The starting design is an antibody Fv set against a putative pre-16S rRNA nuclease from Gemmataceae, possibly a single domain of it.

Target sequence: MTLPARGRLLGIDPGTVRIGLAVCDPDRIIASPHGTYERRSPDADAAFFRQLMKAEQIVGFVVGLPISLNDTEGPKAKESREFAMWLTAETGLPVAFSDERFTSSYAEDSLIAAGVRRDKRKGKRDRIAAQFILQAFLDVK

Starting design: VH: EVQLVESGGGLVQPGGSLRLSCAASGFDIDDYSIHWVRKAPGKGLEWVARIYPSTGVTRYADSVKGRFTISADTSKNTAYLQMNSLRAEDTAVYYCSRGNEQLLFAFDYWGQGTLVTVSS VL: DIQMTQSPSSLSASVGDRVTITCRASQDIRIELAWYQEKPGKAPKLLIYSATSLQSGVPSRFSGSRSGTDFTLTISSLQPEDFATYYCQQTYIEPLTFGQGTKVEIK

Computed backbone of the complex, before any changes:
């Protein structure tokens, strides 16, 4: 499935415990951080994404795809592709991928430069990483 | 400590306007949805409007569309409800509440409410 | 719009009684239902989210259950502080809607 030409996308930084989330405008110019979701059961997680996609009028997802520095896909990229397949099955919406190499590091560095305390950075880092993932996708085309 | 404090209620004539405020503390409103819910005398709870402050996306109940506007100022951690063209049936206690995505969007904290009376 | 039909509208019970309140959705809302307690002069308080999950700080005598579009709030042993009006709310699709409420009176 391919993304529709227009409409809001949800950027996702998938993790085993926490998922970072970002949303863009309908014209797909600017990505903004949305929040962090702590994973629960598969059924609760599916309900979360299905409800969020309706509430924010999401027409597709952008999932971070970790590629090694030698441009190969490892076990984490396989996990991201499996997450995307599950997400499409549960929501019926298309998923595209965006390269997430260094996005978590950039998000952490951005928060440190802004003076955010260490105990506050963990939650903010996840949504900022998702913002970088989504913005990188938007900037390519 | 998570708190929501409503203000701005009062007595107003039909056709008048009021602006309600919902001051949040103990959390960032960017991380949640903010809702207005009202309870008219002798009636139950009615959802009025909501905003996602992070994106500015809003929704309204049909009974208030075109007359009420919900907004947020994240720098002040405050949401607002601008109520125009008020009618007698808008008389209610107005609550603001926080929708928590982690709790499948249940309202986990509510303010104390502010009374709006629309009467000649 | 999804209508939430709550019953009974009121009930009287003694301390120690098991109290059951039901709420029916007009269409499938999956597990996306919350229960609130409202006491006179106070804001509503979240008791149950996701149909069956107990909110932090809520006594374990409160529980929720689901069968299809029928939802139940149970108070296993009613206490004097449980005098209140109880509301269900669907969180599945906007406009978000509440049941009309159930007033629980202590004999």
């Amino acid at each position: 499935m391919t993304l529709p030409a227009r409409g809001r996308l949800l950027g996702i930084d998938p993790g085993t415990v926490r998922i970072g989330l970002a949303v863009c405008d309908p014209d797909r110019i600017i990505a903004s951080p949305h929040g962090t979701y702590e994973r629960r059961s598969p059924d609760a997680d599916a309900a979360f994404f299905r409800q969020l996609m309706k509430a924010e009028q999401i027409v597709g997802f952008v999932v971070g795809l970790p590629i090694s520095l030698n441009d190969t896909e490892g076990p984490k990229a396989k996990e991201s592709r499996e997450f995307a397949m599950w997400l499409t099955a549960e929501t019926g919406l298309p998923v595209a991928f965006s390269d997430e190499r260094f996005t978590s590091s950039y998000a952490e560095d951005s928060l440190i430069a802004a003076g955010v305390r260490r105990d506050k950075r963990k939650g903010k880092r996840d949504r900022i990483a998702a913002q970088f993932i989504l913005q990188a996708f938007l900037d390519v085309k | 400590e998570v708190q929501l404090v409503e203000s701005g209620g009062g007595l107003v004539q039909p056709g008048g306007s009021l602006r309600l405020s919902c001051a949040a503390s103990g959390f960032d409103i960017d991380d949640y949805s903010i809702h207005w819910v009202r309870k008219a005398p002798g009636k139950g709870l009615e959802w009025v409007a909501r905003i996602y402050p992070s994106t500015g996306v809003t929704r309204y109940a049909d009974s208030v569309k075109g007359r009420f506007t919900i907004s947020a100022d994240t720098s002040k951690n405050t949401a607002y409800l601008q109520m125009n063209s008020l009618r007698a049936e808008d008389t209610a206690v107005y609550y603001c509440s926080r929708g928590n995505e982690q709790l499948l969007f249940a309202f986990d904290y509510w303010g104390q409410g502010t009374l709006v009376t629309v009467s000649s | 719009d999804i209508q939430m039909t709550q019953s009974p509208s009121s009930l009287s019970a003694s301390v120690g009684d098991r109290v059951t309140i039901t709420c029916r959705a007009s269409q499938d809302i999956r597990i996306e239902l919350a229960w609130y307690q409202e006491k006179p002069g106070k804001a509503p308080k979240l008791l149950i989210y996701s149909a069956t999950s107990l909110q932090s700080g809520v006594p374990s005598r409160f529980s929720g259950s689901r069968s299809g579009t029928d939802f139940t709030l149970t108070i296993s042993s009613l206490q004097p502080e449980d005098f209140a009006t109880y509301y269900c709310q669907q969180t599945y699709i906007e406009p978000l809607t509440f049941g009309q409420g159930t007033k629980v009176e202590i004999k």

Binder residues are marked HC (heavy chain) or LC (light chain), numbered sequentially along each; unmarked residues are the target's. All structures and binding effects here are computed predictions, with no experimental measurement behind them.

CDR-H3 lies against the strand residues Tyr37 and Glu38 and the helix carrying Phe48 and Gln51. CDR-H2 meets His34, Ala55 and Glu56, CDR-H1 forms salt bridges with Lys124 and Arg127, and the light chain reaches Arg50, Gln51 and Lys54.

## HC 57 and LC 96

Problem: Is the variant with HC Val57 to Thr and LC Leu96 to Phe worth pursuing?

Solution: Yes, it is predicted to bind far better and becomes the current lead. In CDR-H2, valine only grazes Arg8 and Glu56, whereas similarly shaped threonine hydrogen-bonds to Glu56. In CDR-L3, phenylalanine rests against Gln51, where leucine had no steady contact. Either change could be responsible.

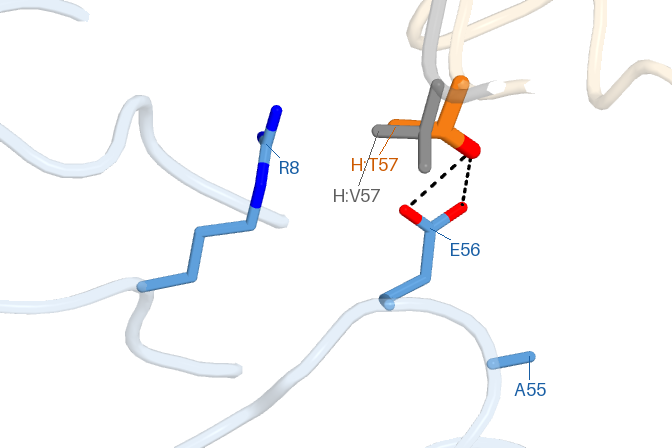
HC Val57 to Thr near Arg8, Ala55 and Glu56, with the old side chain gray, the new orange and target residues blue. Only one of the repeated predictions is pictured each time, with dashes for its possible hydrogen bonds; only those that persist from model to model count as bonds in the text.

## HC 59

Problem: Does HC Arg59 to Lys improve predicted binding?

Solution: No, predicted binding is about the same, so the lead stays. Neither positive side chain holds a steady target contact here.

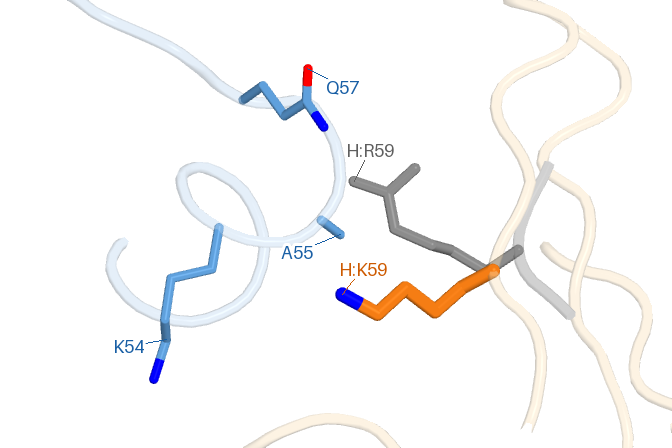
HC Arg59 to Lys near Lys54, Ala55 and Gln57.

## HC 52

Problem: Is the HC Tyr52 to Arg variant expected to bind less well than the current lead?

Solution: No, it is predicted to bind better, and it becomes the current lead. The CDR-H2 tyrosine leans on His34 and Ala55. Arginine hydrogen-bonds to both the side chain and backbone of His34 and lies against Glu56, whose negative charge probably suits it.

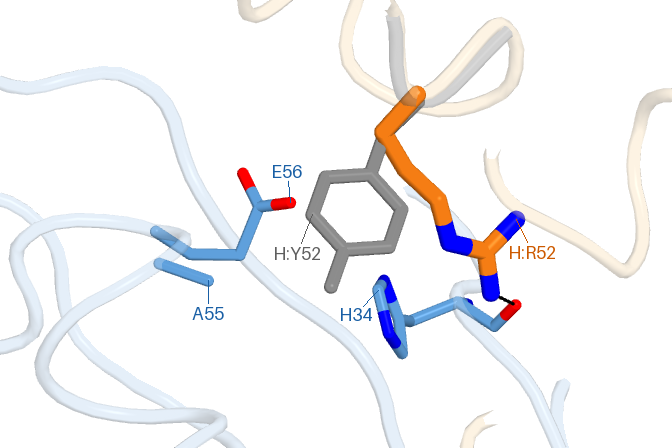
HC Tyr52 to Arg near His34, Ala55 and Glu56.

## HC 55 and 101

Problem: Does HC Thr55 to Arg with HC Glu101 to Tyr reduce predicted binding?

Solution: Yes, predicted binding falls sharply, and no reliable pose emerges. In the lead, HC Thr55 hydrogen-bonds to Glu56, while HC Glu101 in CDR-H3 bonds to His34 and touches Phe48. The bulkier replacements may not fit.

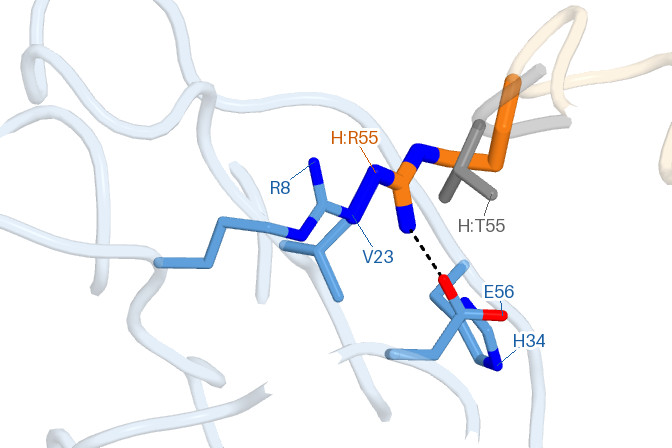
HC Thr55 to Arg near Arg8, Val23, His34 and Glu56.

## HC 57

Problem: Is HC Thr57 to Leu worth pursuing?

Solution: No, it is predicted to bind worse. Leucine touches Gln57 but cannot hydrogen-bond to Glu56, and HC Arg52 loses its bond to the His34 backbone. This suggests a small polar side chain fits best.

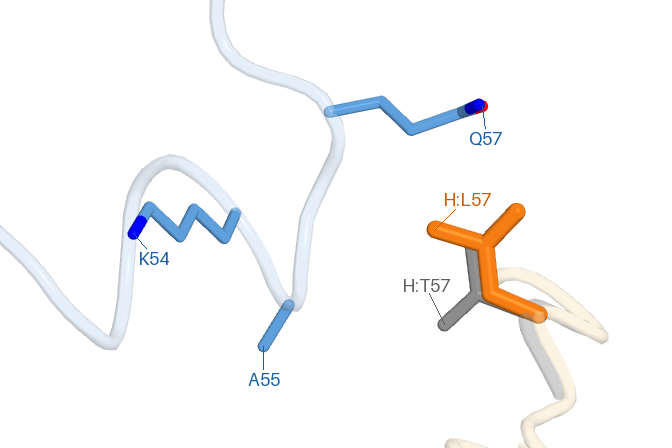
HC Thr57 to Leu near Lys54, Ala55 and Gln57, with the old binder overlaid on the new pose.

## HC 31 and 50

Problem: Does HC Asp31 to Ser with HC Arg50 to Ser represent an improvement?

Solution: No, a regression is predicted. The aspartate's salt bridge to Arg127 and the arginine's hydrogen bond to the Ala55 backbone both vanish, and neither short serine finds a steady partner. HC Arg52 also releases His34.

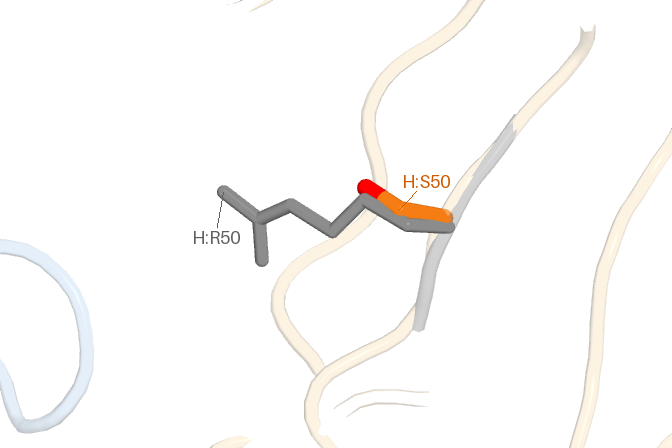
HC Arg50 to Ser, with the old binder overlaid on the new pose and no target residue close enough to draw.

## HC 101 and LC 96

Problem: Is the variant with HC Glu101 to Asp and LC Phe96 to Gly expected to bind less well than the current lead?

Solution: Yes, it is predicted to bind more weakly. Aspartate still touches Phe48 but loses the His34 hydrogen bond, probably because it is shorter. Glycine gives up the Gln51 contact, and HC Arg52 slips off His34.

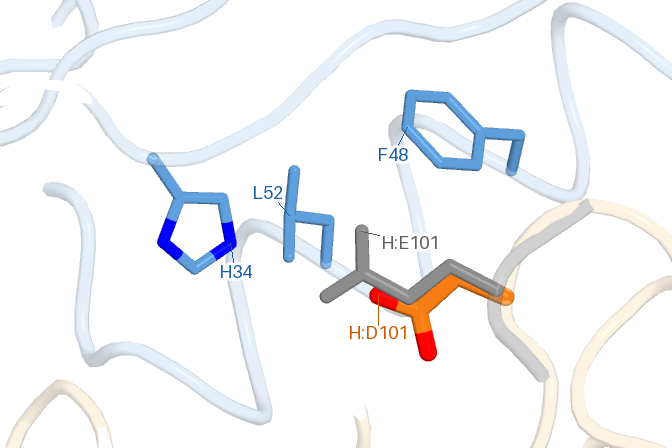
HC Glu101 to Asp near His34, Phe48 and Leu52.

## HC 101 and 103

Problem: Does HC Glu101 to Ser with HC Leu103 to Trp reduce predicted binding?

Solution: Yes, a large drop is predicted, and the binder cannot be placed with confidence. Serine may be too short to reach His34 as glutamate does, while tryptophan adds bulk where leucine only brushes Arg40.

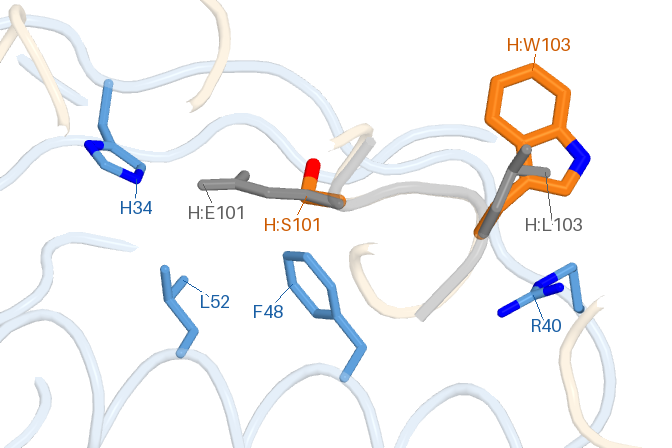
HC Glu101 to Ser and HC Leu103 to Trp near His34, Arg40, Phe48 and Leu52.

## HC 102

Problem: Is HC Gln102 to Phe worth pursuing?

Solution: No, it is predicted to bind far worse, with no dependable pose. This CDR-H3 glutamine lies along Tyr37 and Glu38, hydrogen-bonds to the Glu38 backbone, and uses its own backbone to bond to Arg40. A rigid, nonpolar ring probably cannot reproduce that fit against the strand.

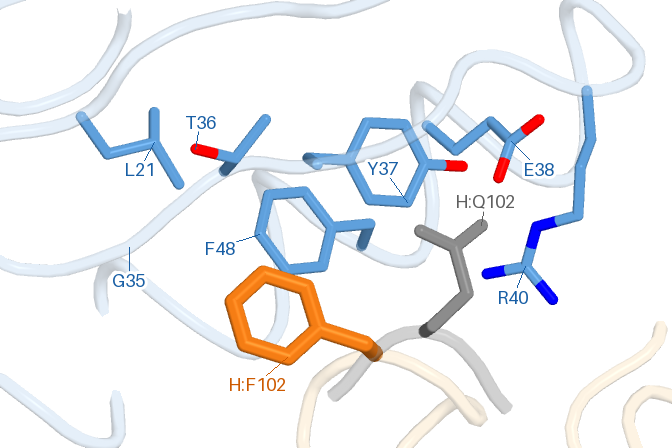
HC Gln102 to Phe near Tyr37, Glu38, Arg40 and Phe48.

## HC 54 and 59

Problem: Does HC Ser54 to Asp with HC Arg59 to Gly improve predicted binding?

Solution: No, a large regression is predicted. Serine only skims His34; aspartate hydrogen-bonds to it but brings negative charge close to Glu56, a likely penalty. Glycine loses the bond that HC Arg59 makes to the Lys54 backbone in the current lead.

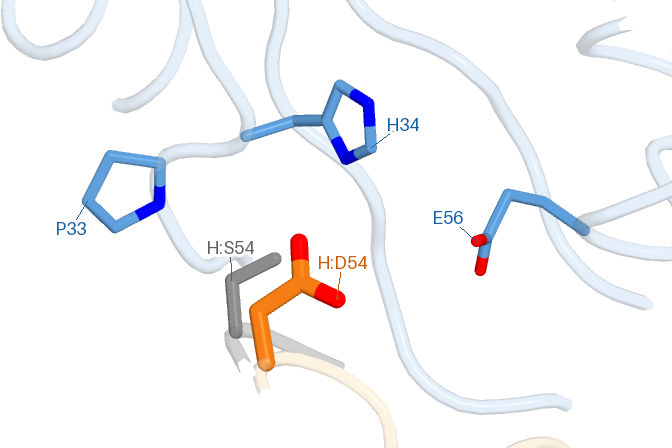
HC Ser54 to Asp near Pro33, His34 and Glu56.

## LC 92 and 96

Problem: Is the variant with LC Tyr92 to Arg and LC Phe96 to Tyr expected to bind less well than the current lead?

Solution: Yes, its predicted binding is weaker. LC Tyr92 rests against Arg50, whereas arginine puts positive charge beside Arg50 and Lys54, and LC Glu32 loses its salt bridge to Arg50. Repulsion may outweigh the new hydrogen bond from LC Tyr96 to Gln51.

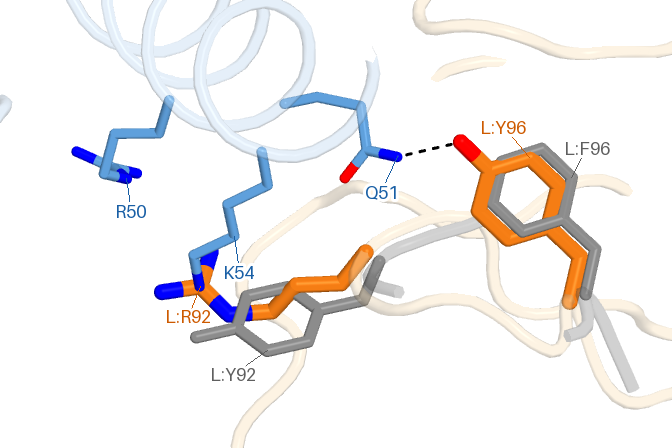
LC Tyr92 to Arg and LC Phe96 to Tyr near Arg50, Gln51 and Lys54.

## HC 28 and 31

Problem: Does HC Asp28 to Glu with HC Asp31 to Gly reduce predicted binding?

Solution: Yes, it greatly reduces predicted binding. Neither acid at HC 28 has a steady contact, while glycine removes the Arg127 salt bridge. Hydrogen bonds from CDR-H2 to the His34 backbone and Glu56 also disappear, suggesting a wider shift.

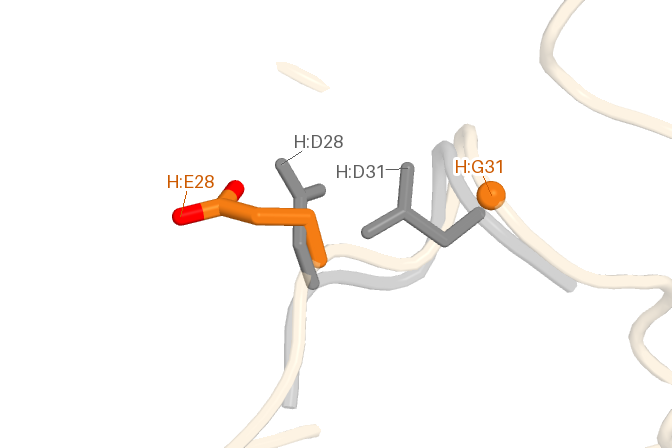
HC Asp28 to Glu and HC Asp31 to Gly, with the old binder overlaid on the new pose and no target residue close enough to draw.

## HC 101 and LC 91

Problem: Is HC Glu101 to Asp with LC Thr91 to Asp worth pursuing?

Solution: No, it is predicted to bind far worse. LC Asp91 hydrogen-bonds to Gln51, which threonine only grazes, but HC Asp101 loses both His34 and Phe48. Glutamate's reach again seems to matter, though the paired change prevents a firm conclusion.

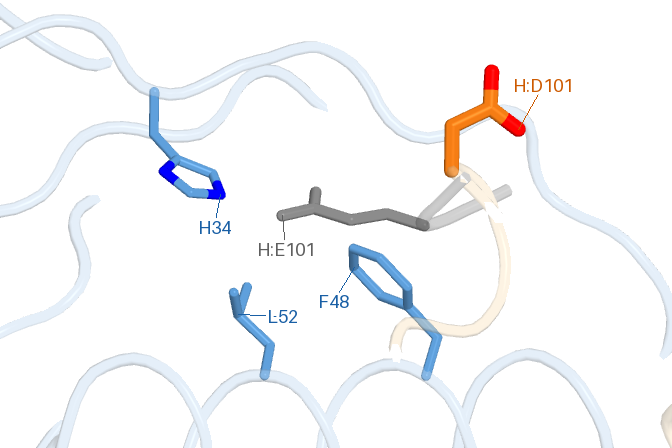
HC Glu101 to Asp near His34, Phe48 and Leu52.

## LC 53 and 96

Problem: Does LC Ser53 to Val with LC Phe96 to Tyr represent an improvement?

Solution: No, predicted binding is about level, and the lead stays. Valine drops a marginal CDR-L2 contact with Arg40, and tyrosine loses touch with Gln51, so neither contact seems essential. Tolerance of LC Tyr96 here points to LC Arg92 as the earlier liability.

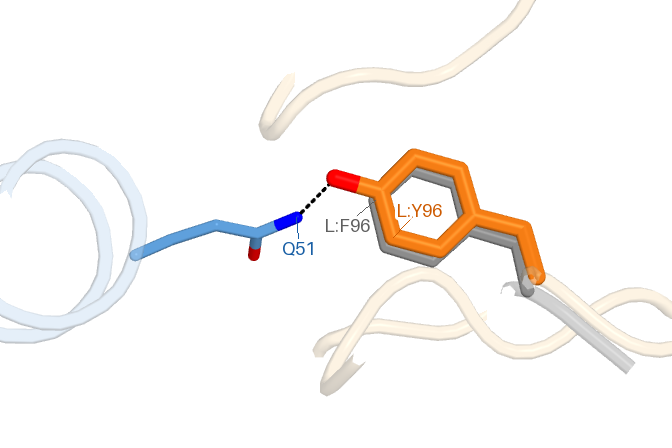
LC Phe96 to Tyr near Gln51.

## HC 105

Problem: Is the HC Phe105 to Leu variant expected to bind less well than the current lead?

Solution: No, it is predicted to bind better, and it becomes the current lead. Phenylalanine touches Gln51 and Leu52; leucine keeps only Gln51, and LC Phe96 loses that contact. However, the HC Leu104 backbone now hydrogen-bonds to Gln51, LC Glu32 settles against it, and LC Ser50 bonds to Arg40. The smaller side chain may let neighboring loops seat better.

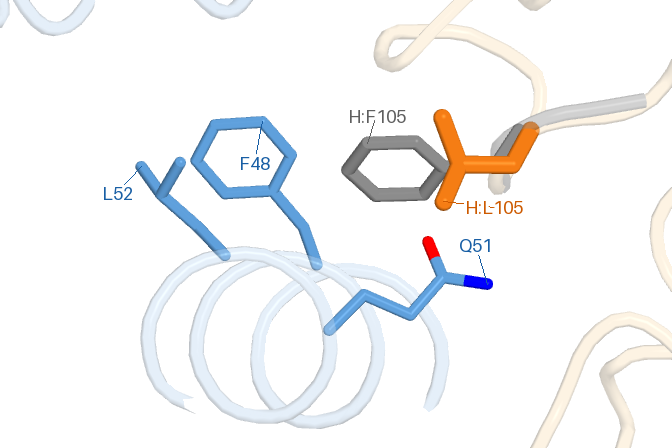
HC Phe105 to Leu near Phe48, Gln51 and Leu52.

## HC 104 and LC 32

Problem: Does HC Leu104 to Lys with LC Glu32 to Asp reduce predicted binding?

Solution: Yes, predicted binding drops steeply, leaving no trustworthy pose. Leucine covers the nonpolar patch of Ala44, Ala47 and Phe48, where burying a charge is probably costly. The shorter aspartate may also miss glutamate's CDR-L1 contacts with Ala47 and Gln51.

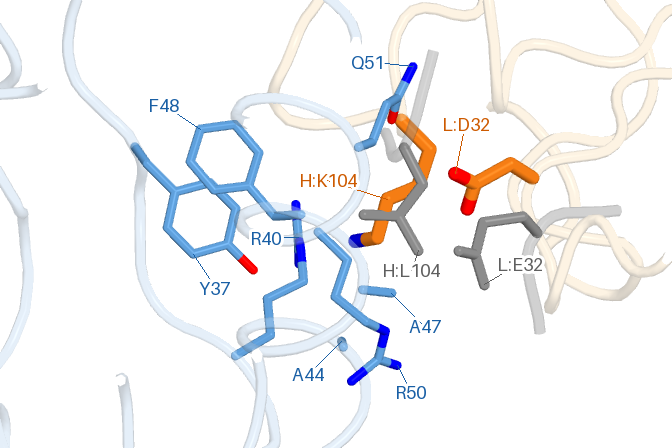
HC Leu104 to Lys and LC Glu32 to Asp near Ala44, Ala47, Phe48 and Gln51.

## What the target favors

The best design overall carries HC Tyr52 to Arg, HC Val57 to Thr, HC Phe105 to Leu and LC Leu96 to Phe. It is predicted to bind far better than the start, with a confidently modelled interface.

Final design: VH: EVQLVESGGGLVQPGGSLRLSCAASGFDIDDYSIHWVRKAPGKGLEWVARIRPSTGTTRYADSVKGRFTISADTSKNTAYLQMNSLRAEDTAVYYCSRGNEQLLLAFDYWGQGTLVTVSS VL: DIQMTQSPSSLSASVGDRVTITCRASQDIRIELAWYQEKPGKAPKLLIYSATSLQSGVPSRFSGSRSGTDFTLTISSLQPEDFATYYCQQTYIEPFTFGQGTKVEIK

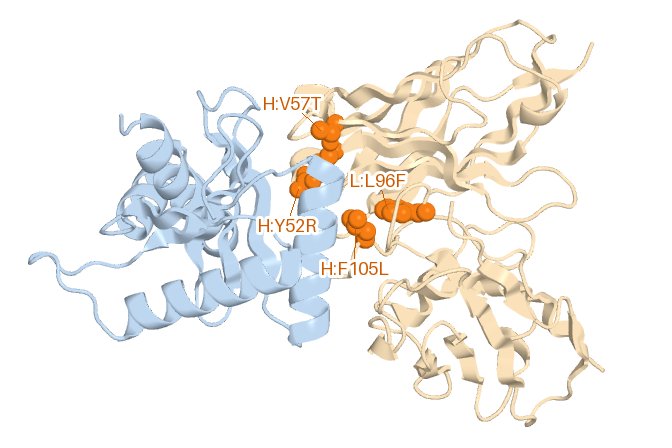
The whole final complex, with the target pale blue, the binder pale orange and side chains that differ from the start as orange spheres.

The predictions favor polar partners around His34 and Glu56: HC Arg52 and HC Glu101 for the histidine, and small hydroxyl-bearing HC Thr55 and HC Thr57 for the glutamate. HC Gln102 and HC Arg50 bond to target backbone, while HC Asp31 pairs with Arg127. Along the helix, the predictions favor nonpolar HC Leu104 over Ala44, Ala47 and Phe48, and leucine rather than phenylalanine at HC 105 beside Gln51.

Single changes argue against a nonpolar ring at HC 102 and leucine at HC 57. Paired changes suggest, less firmly, avoiding negative charge beside Glu56, positive charge beside Arg50 and Lys54, a positive charge at HC 104, and shorter side chains at HC 31 or HC 101.